# Editing a minibinder against UPF0251 protein Paes_1249

The target is UPF0251 protein Paes_1249 from Prosthecochloris aestuarii.

Target sequence: MENNRAGRPKSCRRVKEMPKVRCFKPQGIPGIKLEEMVLSVDEMESLRLADLEGLYQSEAARRMDVSRQTFGRIIDSAHRKVADAIIHGKSIVIEGGVVMKREEQVHNAKPGCVCQHCGHEESHRSGLPCRDMICPECGHHMIRKGGCGTGQEDI

Starting binder sequence: GYKKKRKKALKLAKKARKAAKKGNLKKAENLIDDIMDMIFKDGMPIHLTKEELRGGNRQARFMDPQRQPKYKKKAALNMIDILEERLSKVQ

This is the structural model for those sequences.
Amino acid sequence: MENNRAGRPKSCRRVKEMPKVRCFKPQGIPGIKLEEMVLSVDEMESLRLADLEGLYQSEAARRMDVSRQTFGRIIDSAHRKVADAIIHGKSIVIEGGVVMKREEQVHNAKPGCVCQHCGHEESHRSGLPCRDMICPECGHHMIRKGGCGTGQEDI
Amino acid sequence: GYKKKRKKALKLAKKARKAAKKGNLKKAENLIDDIMDMIFKDGMPIHLTKEELRGGNRQARFMDPQRQPKYKKKAALNMIDILEERLSKVQ
Repeated sequence: MENNRAGRPKSCRRVKEMPKVRCFKPQGIPGIKLEEMVLSVDEMESLRLADLEGLYQSEAARRMDVSRQTFGRIIDSAHRKVADAIIHGKSIVIEGGVVMKREEQVHNAKPGCVCQHCGHEESHRSGLPCRDMICPECGHHMIRKGGCGTGQEDI
Repeated sequence: GYKKKRKKALKLAKKARKAAKKGNLKKAENLIDDIMDMIFKDGMPIHLTKEELRGGNRQARFMDPQRQPKYKKKAALNMIDILEERLSKVQ
């Protein structure tokens, strides 16, 4: 018999990006009477992964770095909040949640550099920033794979 | 190795297929998720494409609600076929 069933602190949930639109308002309700439903950023991400992308819950949970059980609670909460807001004419405000932005497509967590022109990849050399490396295939400057830079970090 | 875990995963796949054929899609999908958790957590050398990781759920939502269970059943059975095939190749 398992002894611990509830009440664990939230782990940091990985999300692809922070929302650009943070408020949805029903039309025709005076602002003084408008109730708010807070949908957390991790709840919004669960909707994207499960309902928009259609992923199996094991894969959605993996992308959020949570257990499948935790993902189930997040998506169930998200579904109830959206239904409540739609049925009762509430605004939906997207904010909060214990979240971390997901690093783009980091498999095997190896540091590395990528050519933004041709996609050539090399291991990162200690002491040499990727921007100082020249791609041996095409001669363009390289960038840090998944790093914060101008240019091709989304590719 | 993976011999014991492969055997357990294949037993789960048989249960998932039985559930799907009986129309218990919730049970079938939970069992598929159990198999995928084993694959991910244990690092089994099995690759699933982005489309395979979606199953049929994305497409099903655009169908008439009366047809969604039949489509989801077909998608679940197809995913089970994929998992069984790739699990059988794990050493």

All structures here are computed rather than measured, so read every effect on binding as a prediction.

## Round 1: I32Y+G55H

Problem: True or false: I32Y+G55H would cost the binder some of its binding.

Solution: True, and the predicted loss is large. In the starting design, our first parent, I32 in helix 2 rests against target Y56, and loop residue G55 just grazes the same tyrosine. With both enlarged, the binder cannot be placed on the target with confidence. Crowding around target Y56 is plausible, but neither edit can be blamed alone. We keep the parent.

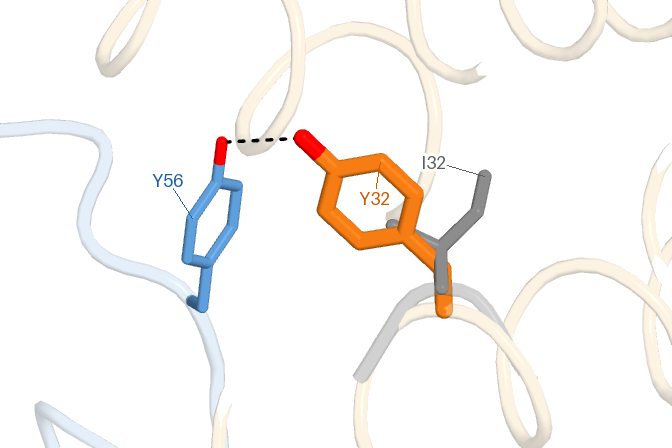
I32Y beside target Y56, with the old binder laid onto the new pose; in close-ups the old side chain is gray, the new one orange and target residues blue. Each close-up shows one of several predicted models, with close polar atoms joined by dashes; a bond that most other predictions lack is treated as absent in the text.

## Round 2: L53W

Problem: Should L53W be avoided?

Solution: Yes, predicted binding drops sharply. Binder L53, in a loop, makes a backbone-to-backbone hydrogen bond with target Y56 and leans on target E59. The tryptophan variant has no reliable pose and is discarded. Its backbone could in principle make the same bond, so the bulky ring may be what fits badly.

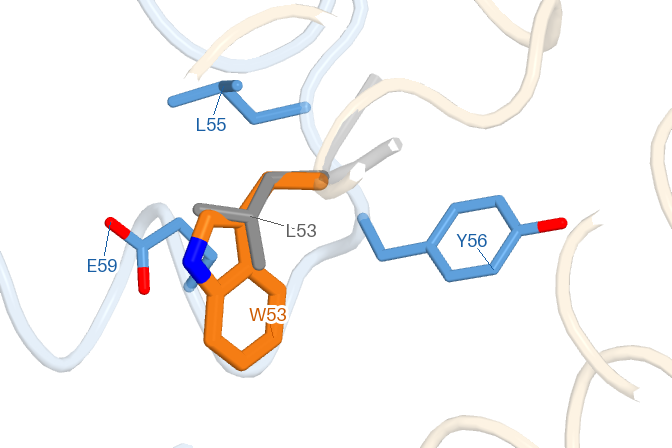
L53W with target L55, Y56 and E59.

## Round 3: D34W

Problem: Up, down, or flat: where does binding go after D34W?

Solution: Far down, in the prediction. D34, in binder helix 2, forms a salt bridge with target R68. Tryptophan puts a large neutral ring where a negative charge meets that arginine, which may be why no convincing complex emerges. The parent stands.

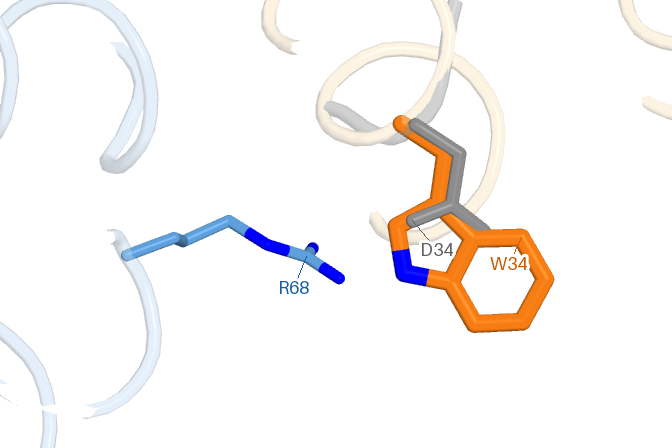
D34W with target R68.

## Round 4: G55S+N57F

Problem: Assume G55S+N57F is introduced. Is binding predicted to drop?

Solution: No, it is predicted to rise. Where binder G55 only brushes target Y56, S55 packs against it and adds a backbone-to-backbone hydrogen bond with target G54. In binder helix 3, N57 touches target G54, whereas F57 has no steady partner. Elsewhere, binder E29 gains packing against target Y56, and binder R58 against target A50 and G54, while binder D33 loses a hydrogen bond to the backbone of target Q57.

Serine is small but less flexible than glycine, so it may steady the loop, although the paired edits share the credit. Both pass into the new parent.

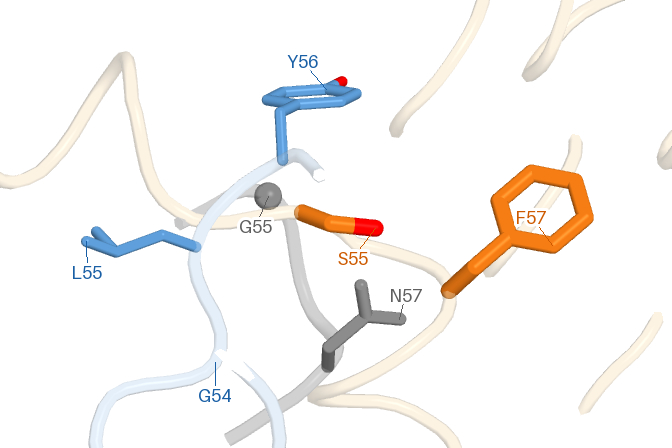
G55S+N57F with target G54, L55 and Y56.

## Round 5: F40Y

Problem: True or false: F40Y would weaken the binder's hold on the target.

Solution: False; it gains predicted binding. F40, in binder helix 2, lies against S58, E59 and R62 on a target helix. Tyrosine keeps that packing and adds a hydrogen bond to target E59. The two side chains differ only by a hydroxyl, so this bond is the likely source of the gain. F40Y is carried forward.

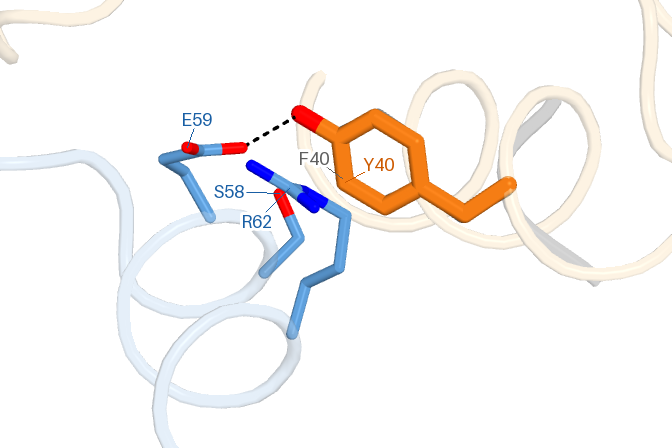
F40Y with target S58, E59 and R62.

## Round 6: D33L

Problem: Is D33L an edit to avoid?

Solution: Yes, modelled binding falls steeply. In the parent's helix 2, D33 hydrogen-bonds to the backbone of target Q57 and S58 and to the S58 side chain. Its own backbone bonds to target R68, and it packs against target Y56, S58 and R68. Leucine is similar in size, but its side chain makes no hydrogen bonds, which probably explains why no dependable pose remains. D33 stays.

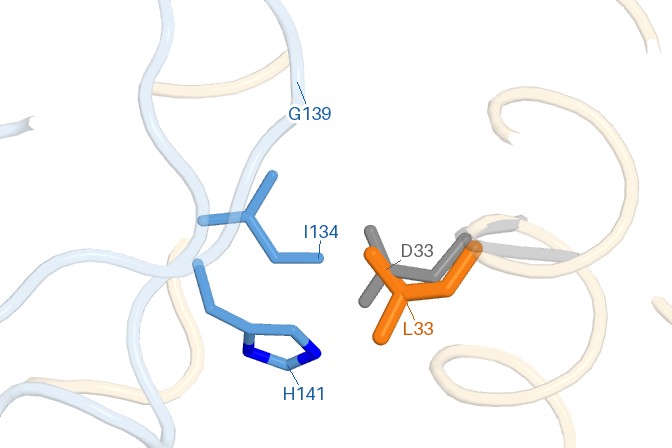
D33L, with the old binder laid onto the new pose and target I134, G139 and H141 drawn.

## Round 7: L53H

Problem: After L53H, is binding up, down, or flat?

Solution: Down, by a wide predicted margin. Binder H53 keeps leucine's backbone bond to target Y56 and its packing against target E59, so the local contacts do not explain the result. Farther off, binder Y40 loses its hydrogen bond to target E59 and its packing against target S58 and E59, and binder K50 comes near the like-charged target R63. These changes may outweigh new contacts from binder R58 and R61 to target D51. The parent keeps L53.

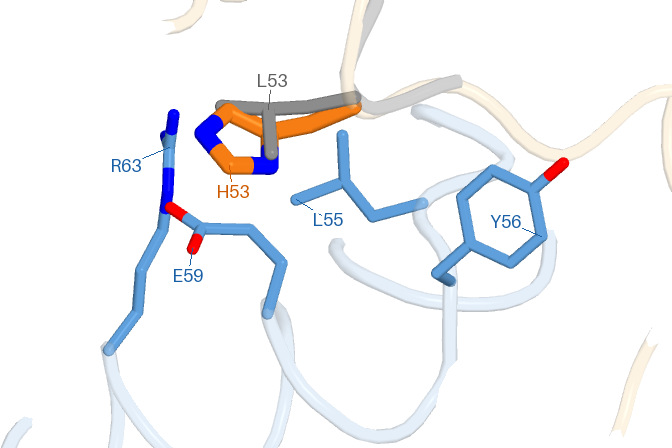
L53H with target L55, Y56, E59 and R63.

## Round 8: D34Y

Problem: Suppose we introduce D34Y. Is binding expected to fall?

Solution: Yes, it is predicted to fall. Binder Y34 hardly reaches target R68, so the salt bridge made by D34 is gone. Binder D37 also loses its bridge to that arginine, although binder D33 picks one up. Together with D34W, this suggests that an aromatic ring is a poor substitute for negative charge here. The edit is dropped.

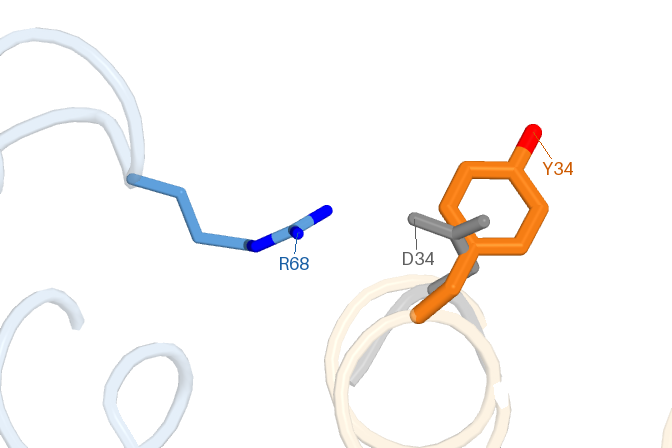
D34Y with target R68.

## Round 9: Y40N+R54H

Problem: True or false: the binder would give up some binding with Y40N+R54H.

Solution: True; much of the predicted binding is lost. The parent's Y40 packs along the target helix and bonds to target E59, while its loop residue R54 only skims target E53 through Y56. The variant's placement is too uncertain to read contacts from. Asparagine may be too short to replace the ring, but its effect cannot be separated from that of R54H. Neither edit is kept.

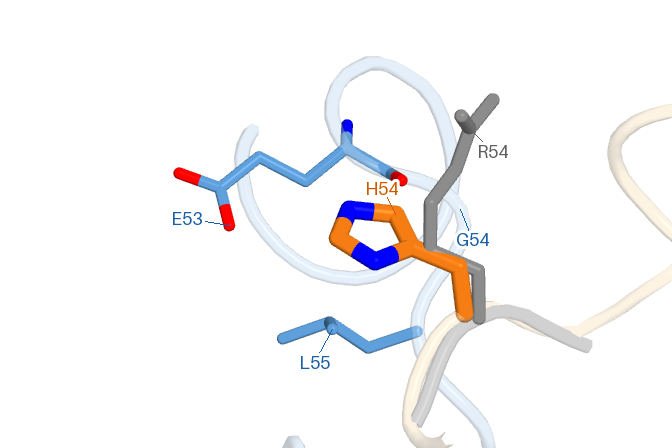
R54H with target E53, G54 and L55.

## Round 10: S55M

Problem: Should we steer clear of S55M?

Solution: Yes, computed binding drops heavily. Binder S55 sits close enough to the target loop to bond with the backbone of target G54 and press against target Y56. Methionine yields no trustworthy pose, perhaps because so close an approach leaves little room for a long side chain. Serine remains.

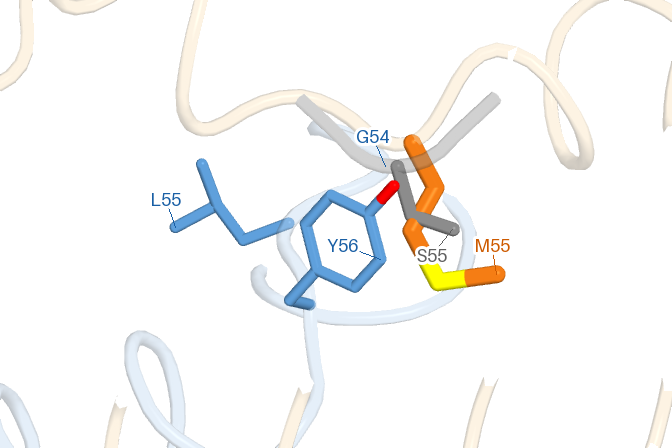
S55M with target G54, L55 and Y56.

## Round 11: E29W+R58Y

Problem: Up, down, or flat: what does E29W+R58Y do to binding?

Solution: Down, and the predicted fall is large. E29, in binder helix 2, touches target Y56. R58, in binder helix 3, lies against target A50 and G54 and hydrogen-bonds to the backbone of target L55. With both replaced, no credible pose appears. Stiff rings may fit less well than flexible, charged chains, though either edit could be responsible. The parent is unchanged.

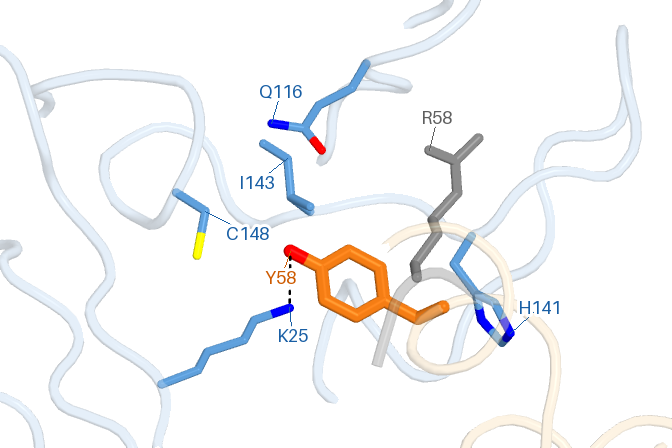
R58Y, with the old binder laid onto the new pose and target K25, Q116, H141, I143 and C148 drawn.

## Round 12: Y40H+S55G

Problem: Assume the parent receives Y40H+S55G. Is a drop in binding predicted?

Solution: Yes, a large drop is predicted. Binder H40 keeps only the packing against target R62, giving up tyrosine's contacts with target S58 and E59. Binder G55 loses serine's backbone bond to target G54 and merely grazes target G54 and Y56. Binder R58 also takes over from binder R61 as the salt-bridge partner of target D51. Both edited sites lose contacts, so both may contribute, and the pair is set aside.

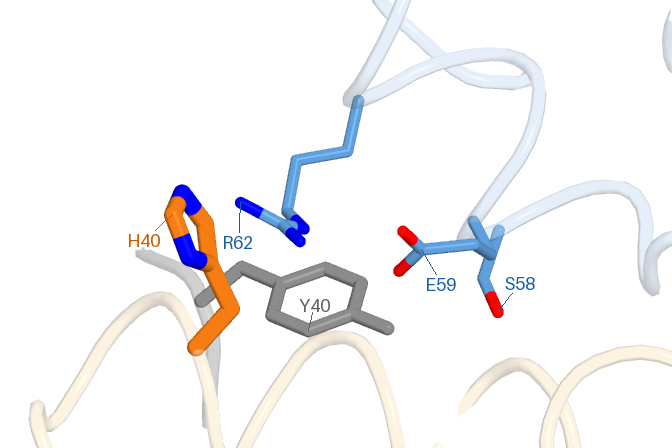
Y40H with target S58, E59 and R62.

## Round 13: R54I

Problem: True or false: R54I would cost some binding.

Solution: False; predicted binding improves slightly. Binder R54 forms a salt bridge with target E53 in the starting design, but in the parent it only skims target E53 through Y56, as does I54. Meanwhile, binder F57 comes to rest on target Y56 and binder E29 loses that contact. The branched isoleucine may shift the loop a little, though its own contacts offer no explanation. R54I is kept.

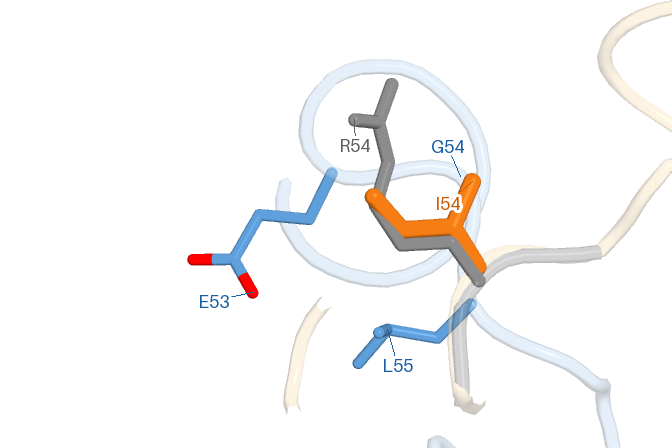
R54I with target E53, G54 and L55.

## Round 14: Y40E

Problem: Should Y40E be avoided?

Solution: Yes, binding is expected to drop greatly. Binder Y40 lays its ring against target S58, E59 and R62 and hydrogen-bonds to that glutamate. The edit removes the ring and would bring a negative charge near target E59, either of which could explain why the variant has no reliable placement. The parent keeps Y40.

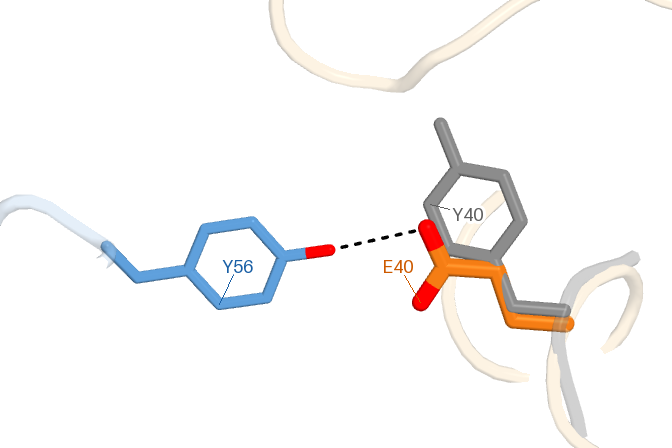
Y40E, with the old binder laid onto the new pose and target Y56 drawn.

## The design with F40Y+R54I+G55S+N57F

The best design overall is the parent from round 13. Its predicted binding is far better than the starting design's, and its interface is modelled with moderate confidence.

Final binder sequence: GYKKKRKKALKLAKKARKAAKKGNLKKAENLIDDIMDMIYKDGMPIHLTKEELISGFRQARFMDPQRQPKYKKKAALNMIDILEERLSKVQ

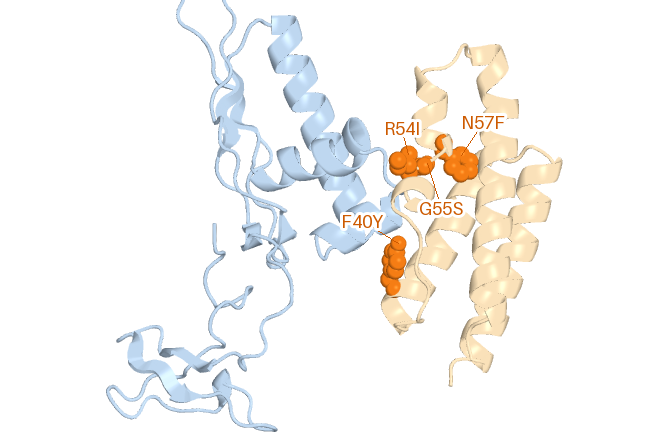
The whole final complex, with the target pale blue, the binder pale orange and the side chains that differ from the start as orange spheres.

## What does this target want from a binder?

On binder helix 2, the predictions favor aspartates: D33 to hydrogen-bond with target S58, and D34 and D37 to pair with target R68. At binder position 40 they favor tyrosine, which both packs against the target helix and bonds to target E59.

Around target Y56, the favored design gathers the hydrophobic binder residues I32, M36, F57 and M79. The binder loop bonds backbone to backbone with target Y56 and G54, and fares best with leucine at 53 and a small serine at 55, with a slight preference for isoleucine over arginine at 54. From binder helix 3, R58 reaches the backbone of target L55 and R61 pairs with target D51, although neither arginine is tested alone.

The predictions argue against leucine at binder position 33, aromatic rings at 34, glutamate at 40, tryptophan or histidine at 53, and methionine at 55. They favor modest changes that preserve the charge pairs at target R68 and add hydrogen bonds without crowding the loop.